Variants of a nanobody designed against the Dictyostelium PH domain protein DDB_G0287875

The starting design was a 119-residue nanobody, modelled with its three CDR loops against a surface formed mainly by β-strands of the PH domain-containing protein DDB_G0287875 from Dictyostelium discoideum. All structures and changes in binding were computed, not measured.

Target sequence: SKGKSGWLLRKRPGRYDKLYSVSKADKYLRLYENEDTDNDPLYELSLENSIIELKQDLHLQLTLGNSERYIFTHESESEIVSWAQELQATMN

Starting design: AVQLQASGGGFVQPGGSLRLSCAASGFTFSLRVMGWFRQAPGKEREFVSNIDQNGRDIDYADSVKGRFTISRDNSKNTVYLQMNSLRAEDTATYYCARYEMWDDAFDIWGQGTQVTVSS

Computed backbone of the complex, before any changes:
Amino acid sequence: SKGKSGWLLRKRPGRYDKLYSVSKADKYLRLYENEDTDNDPLYELSLENSIIELKQDLHLQLTLGNSERYIFTHESESEIVSWAQELQATMN
Amino acid sequence: AVQLQASGGGFVQPGGSLRLSCAASGFTFSLRVMGWFRQAPGKEREFVSNIDQNGRDIDYADSVKGRFTISRDNSKNTVYLQMNSLRAEDTATYYCARYEMWDDAFDIWGQGTQVTVSS
């Protein structure tokens, strides 16, 4: 597959929301309530003209072309690093 | 200078409604998560609601769900709190605040507006 799927923790004030996240070659990151991706995603985030940064505390910052920011993390260091690499590769 | 100016408070009977406004200046309002908090005399400041940059993600404290509605107008740099079905326990100074993601904390606070609910 030329994409990545898996759970991410999305940062909100005082908490993280667990979202099933799907990246495909169409340059969208889709965030779902659960693994049933036949349902509509809660969020469709265009990666066009976005900036992807992995911070020192292993938080992945996605800044969209419209300047909206989304912050993600994961319990596994290797998993969040893998997500950073996948999203950057999708944009290149 | 970064400023948050809350207004719209007042005296109201139980069951009544008020709409609070918070005008922001000195920062890019449309890129910031904003919140409302309240503090009654002798009590700790408590969370009321927050709203993300585009209004998609909203949280409410359990005590206000169904009665209060947060909203924002990015063209006016203003966040609002519509308060319906007011109760005596809603009496407090209401503060708006700007969220700082890197600290996971609200870093800039308005001076507040008083809401008094009494029969």
């Amino acid at each position: 597959s030329k994409g990545k799927s898996g759970w991410l923790l999305r940062k909100r004030p005082g908490r993280y929301d667990k979202l099933y996240s799907v990246s495909k070659a169409d340059k969208y990151l889709r965030l779902y309530e659960n693994e049933d991706t036949d349902n509509d995603p809660l969020y469709e985030l265009s990666l066009e003209n976005s900036i992807i940064e992995l911070k020192q505390d292993l938080h992945l910052q996605l800044t969209l072309g419209n300047s909206e920011r989304y912050i993600f993390t994961h319990e596994s260091e290797s998993e969040i690093v893998s997500w950073a690499q996948e999203l950057q590769a999708t944009m290149n | 200078a970064v400023q948050l100016q809350a207004s719209g408070g007042g005296f109201v009977q139980p069951g009544g409604s008020l709409r609070l406004s918070c005008a922001a200046s000195g920062f890019t309002f449309s890129l910031r998560v904003m919140g409302w908090f309240r503090q009654a005399p002798g009590k700790e400041r408590e969370f009321v609601s927050n709203i993300d940059q585009n209004g998609r993600d909203i949280d409410y404290a359990d005590s206000v769900k169904g009665r209060f509605t947060i909203s924002r107008d990015n063209s006016k740099n203003t966040v609002y709190l519509q308060m319906n079905s007011l109760r005596a326990e809603d009496t407090a100074t209401y503060y708006c605040a700007r969220y700082e993601m890197w600290d996971d904390a609200f870093d800039i606070w308005g001076q507040g507006t008083q809401v008094t609910v009494s029969s």

With each chain numbered sequentially, CDR1 rested Leu31 on target Ser67. In CDR2, Asp57 formed a salt bridge with target Arg10, and Asp59 with target Arg12 and Arg15, while Asn50, Asn54 and Arg56 hydrogen-bonded to target Arg12, Glu68 and Tyr70, respectively. In CDR3, Tyr99 lay on target Pro13, Met101 and Trp102 met target Ile71, and Asp104 paired with target Lys11.

The Leu31→His/Asn50→Ser mutant was a poorer predicted binder than the start. It could not be placed reliably on the target, so its contacts were unknown. Serine may have been too short to reach target Arg12, or the more polar histidine may have fitted less well against target Ser67.

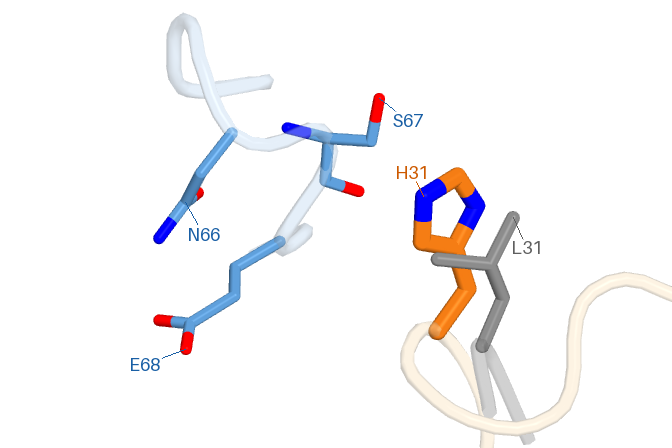
Leu31→His beside target Asn66, Ser67 and Glu68, with the old side chain gray, the new one orange and target residues blue. In every panel, a dashed line is a polar contact in that particular model; a bond that most other predictions lack is treated as absent in the text.

Tyr99→Leu/Phe106→Val produced a large predicted loss relative to the start. Both aromatic rings had been near target Pro13, Tyr99 pressing on it and Phe106 grazing it. Proline stacks well against aromatic faces, which leucine and valine lack, but the mutant's position was too uncertain to confirm that explanation.

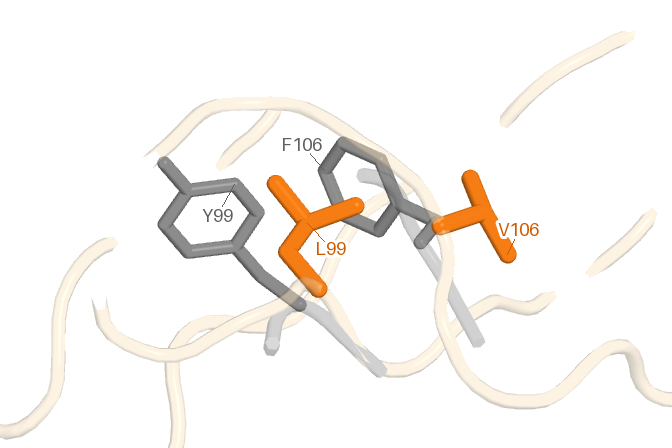
Tyr99→Leu/Phe106→Val, with the old binder superimposed on the new pose.

Trp102→Leu left predicted binding about the same, and the starting design was retained. Tryptophan had covered target Lys55, Gln61 and Ile71, whereas leucine leaned on target Arg69. New contacts elsewhere, including a salt bridge from binder Glu100 to that arginine, may have offset the loss of the ring.

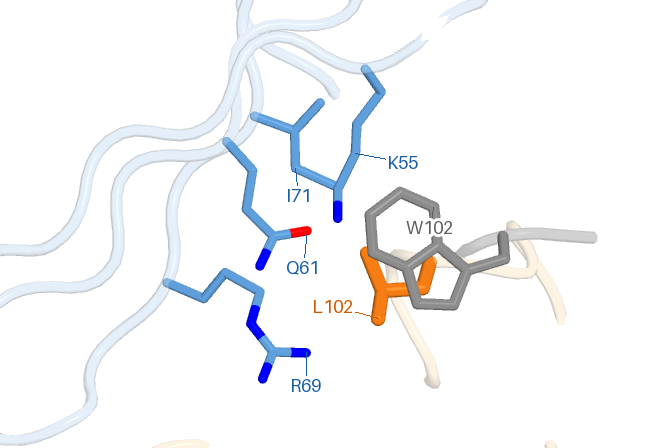
Trp102→Leu with target Lys55, Gln61, Arg69 and Ile71.

Leu31→Ser/Met101→Trp was expected to help and became the best design so far. Where methionine had met only target Ile71, the broad indole also reached target Lys11 and Arg69, whose long side chains suit an aromatic face. Ser31 only skimmed the target, and binder Asn54 switched its hydrogen bond from target Glu68 to Tyr70. Wider packing was a plausible cause of the gain, although the edits were not tested separately.

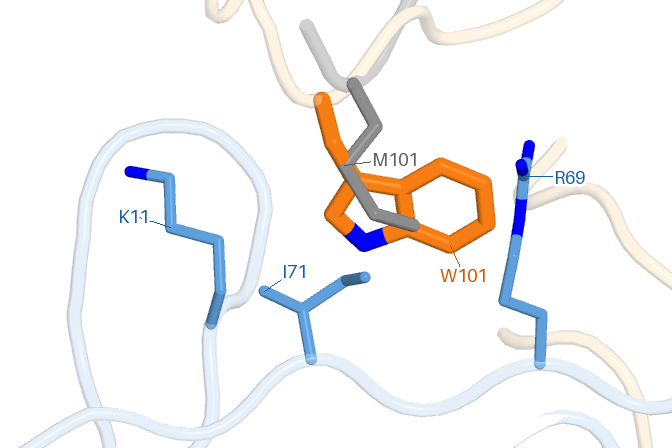
Met101→Trp with target Lys11, Arg69 and Ile71.

On this new background, Asn50→Arg was predicted to destabilize the complex severely. Asparagine had hydrogen-bonded to target Arg12, and no dependable arrangement emerged for its replacement. A long, positive side chain facing that arginine probably brought both crowding and repulsion.

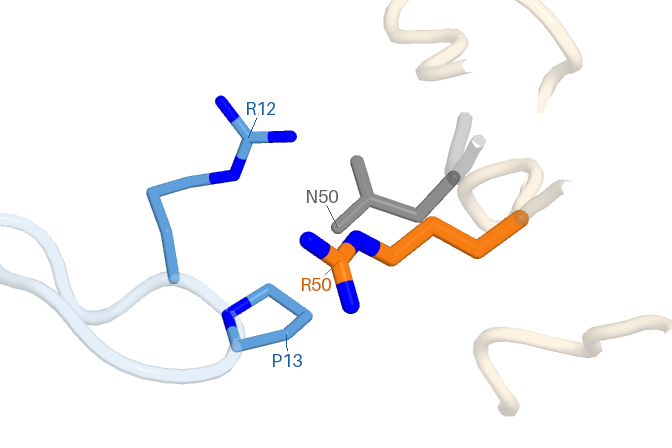
Asn50→Arg with target Arg12 and Pro13.

The Ser31→Leu/Arg56→Gln mutant was a far poorer predicted binder than the best design so far. Its placement was unresolved. Binder Arg56 had lain against target Tyr43, and glutamine would lack a cation's attraction to that ring. Leucine had been accommodated at position 31 in the start, but not alongside Trp101, so either edit could have contributed.

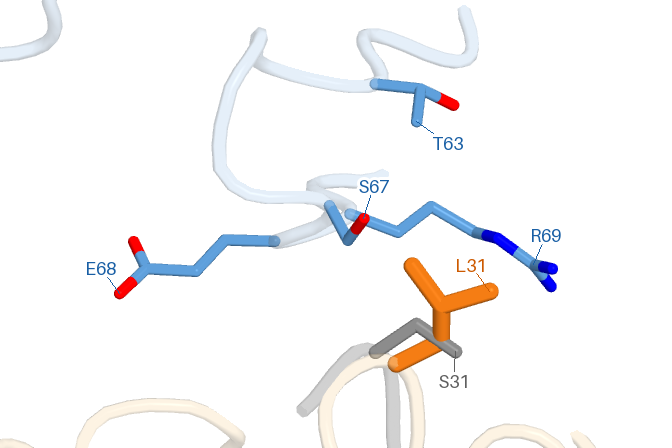
Ser31→Leu with target Thr63, Ser67, Glu68 and Arg69.

Ser31→Asp made little predicted difference and was not carried forward. Serine had only brushed target Ser67, Glu68 and Arg69, while aspartate settled against Arg69 in a salt bridge. The cost of stripping water from the charges may have cancelled their attraction.

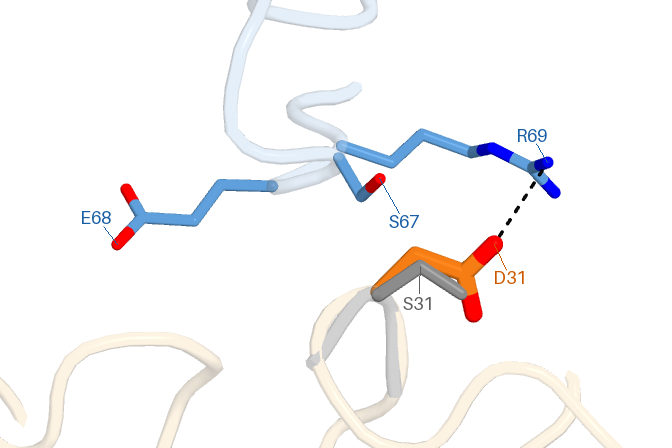
Ser31→Asp with target Ser67, Glu68 and Arg69.

Asn54→Ala gave a large predicted gain, making this mutant the best design so far. The hydrogen bond to target Tyr70 disappeared, and alanine made only glancing contact with target Tyr43, Glu68 and Tyr70. Elsewhere, binder Ser31 came to rest on target Arg69, and binder Asp52 on target Arg10. A smaller side chain may have let the loops seat more closely, though the contacts did not fully explain so large an effect.

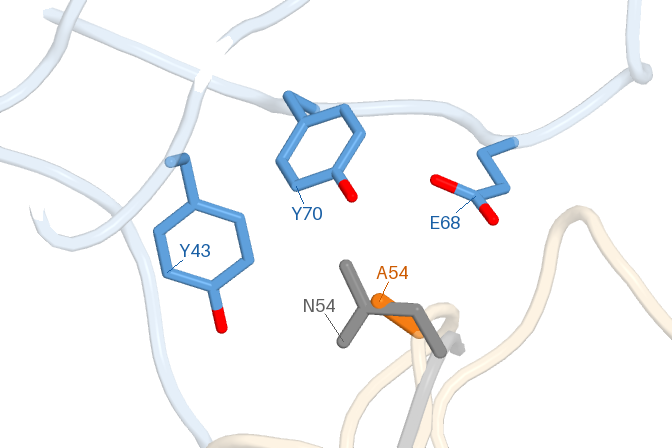
Asn54→Ala with target Tyr43, Glu68 and Tyr70.

With Ala54 in place, Asn50→Asp was predicted to be roughly neutral and was not kept. The hydrogen bond to target Arg12 became a salt bridge, but other contacts vanished, including the bridge between binder Asp57 and target Arg10. Adding a carboxylate to an already acidic loop appeared to redistribute charge pairing without net benefit.

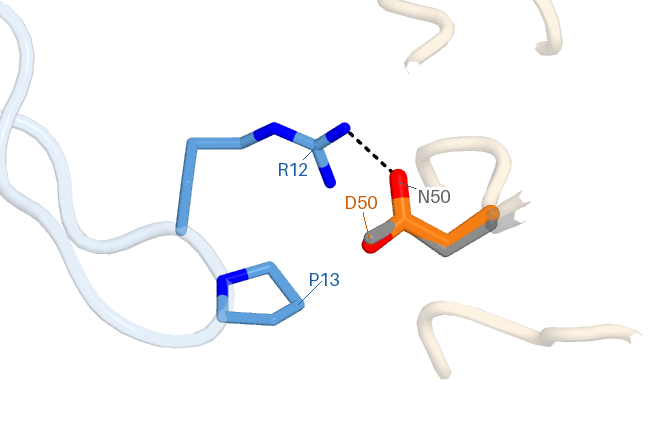
Asn50→Asp with target Arg12 and Pro13.

Arg32→Phe/Asp59→Ala was expected to hurt badly. Phenylalanine lay against target Arg69, whereas binder Arg32 had had no consistent partner. Alanine, however, gave up the salt bridges to target Arg12 and Arg15, and binder Asn50 lost its hydrogen bond to target Arg12. Removing a countercharge from this basic patch was a likely cause, though neither edit was isolated.

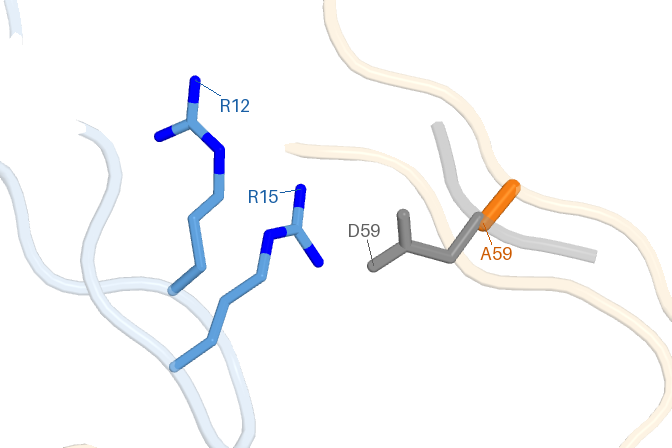
Asp59→Ala with target Arg12 and Arg15.

For Arg32→Phe/Asp104→Tyr, the predicted loss was also large. Asp104 had formed a salt bridge with target Lys11 and a hydrogen bond to the backbone of target Gly14. Tyrosine still touched the lysine but made neither polar contact, and Phe32 scarcely reached target Arg69. The missing carboxylate offered an explanation, but Phe32, shared with the preceding mutant, could not be ruled out.

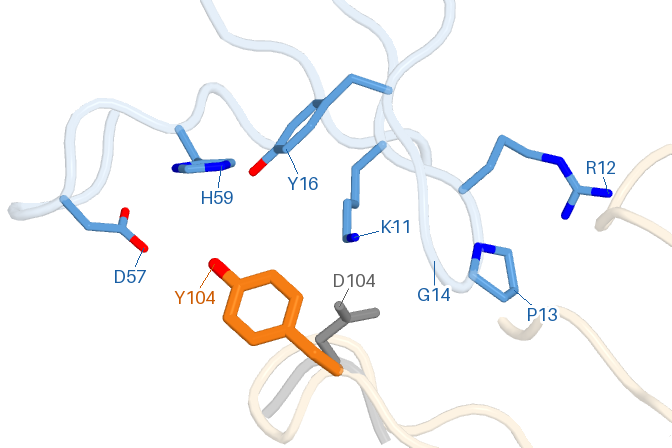
Asp104→Tyr with target Lys11, Arg12, Pro13, Gly14 and nearby residues.

Arg32→Tyr/Val33→Ile was predicted to stabilize the complex and became the best design so far. Tyr32 packed against target Arg69, Ile33 kept valine's contact with target Pro13, and binder Ser31 gained a hydrogen bond to the backbone of target Ser67. Trading a positive charge for a ring beside the arginine, adding bulk over the proline, or both, may have helped. The result also suggested that the Phe32 mutants had suffered mainly from their lost aspartates.

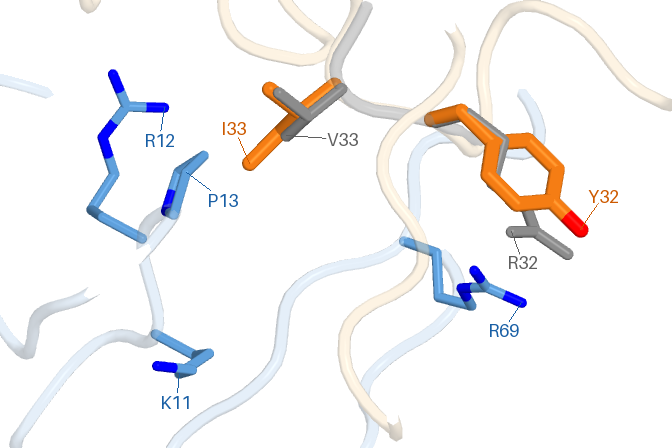
Arg32→Tyr/Val33→Ile with target Lys11, Arg12, Pro13 and Arg69.

With Gln53→Asp, predicted binding was essentially unchanged, and glutamine was retained. Aspartate preserved the contact with target Glu68 and the hydrogen bond to the backbone of target Arg69, but dropped the one to target Arg10. New backbone hydrogen bonds from binder Ser31 and Asp57 may have compensated.

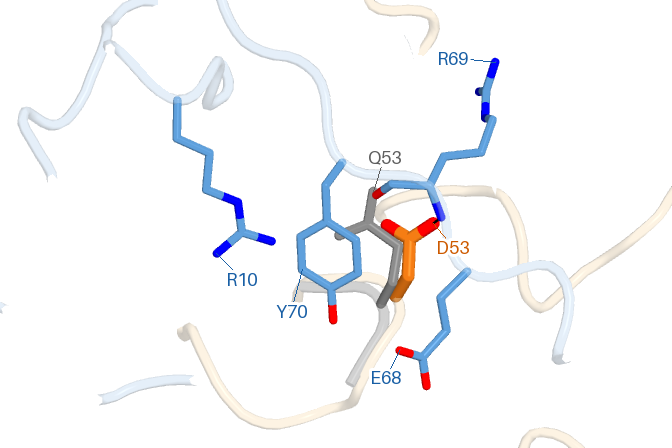
Gln53→Asp with target Arg10, Glu68, Arg69 and Tyr70.

Trp101→Tyr brought a slight predicted loss and was set aside. In the best design so far, the indole lay against target Lys55, His59 and Ile71 and hydrogen-bonded to target Gln61. Tyrosine kept the Ile71 contact but otherwise engaged target Lys11 and Arg69, bonding to the latter's backbone. The smaller ring seemed to replace most of what tryptophan supplied.

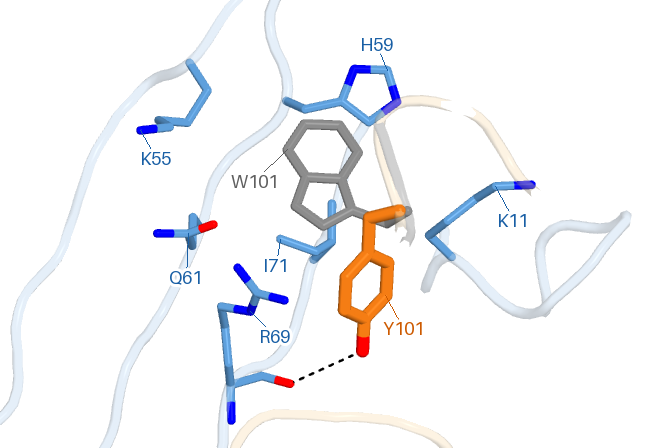
Trp101→Tyr with target Lys11, Lys55, His59, Gln61, Arg69 and Ile71.

The best design overall carried Leu31→Ser/Arg32→Tyr/Val33→Ile/Asn54→Ala/Met101→Trp. It was a far better predicted binder than the start, with a confidently modelled interface.

Final design: AVQLQASGGGFVQPGGSLRLSCAASGFTFSSYIMGWFRQAPGKEREFVSNIDQAGRDIDYADSVKGRFTISRDNSKNTVYLQMNSLRAEDTATYYCARYEWWDDAFDIWGQGTQVTVSS

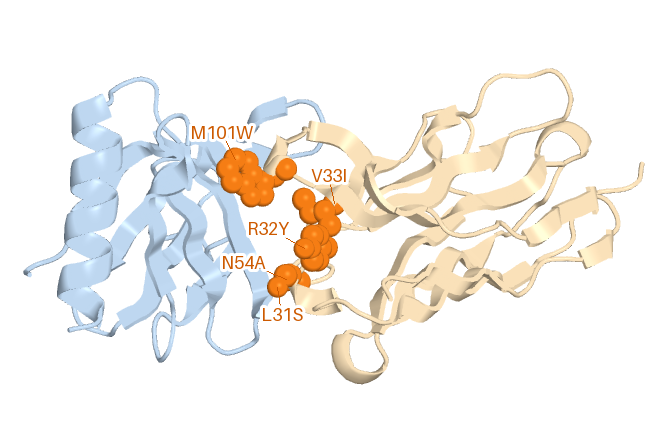
The final complex, with the target pale blue, the binder pale orange and side chains that differ from the start as orange spheres.

Against this target, the predictions favored acidic side chains facing the basic patch: binder Asp52, Asp57 and Asp59 against target Arg10, Arg12 and Arg15, and binder Asp104 against target Lys11. They also favored aromatic packing, with tryptophan at binder position 101 over target Ile71, Tyr32 on target Arg69, and Tyr99 and Phe106 joining Ile33 around target Pro13, although much of this evidence came from paired edits. Binder position 54 was better served by alanine than asparagine, position 31 accepted serine or aspartate, and position 50 accepted asparagine or aspartate. Aspartate at 53 and leucine at 102 were tolerated. The predictions argued against arginine at binder position 50 and against combinations that removed binder Arg56, Asp59, Asp104 or the rings at 99 and 106. A new salt bridge did not by itself ensure a predicted gain.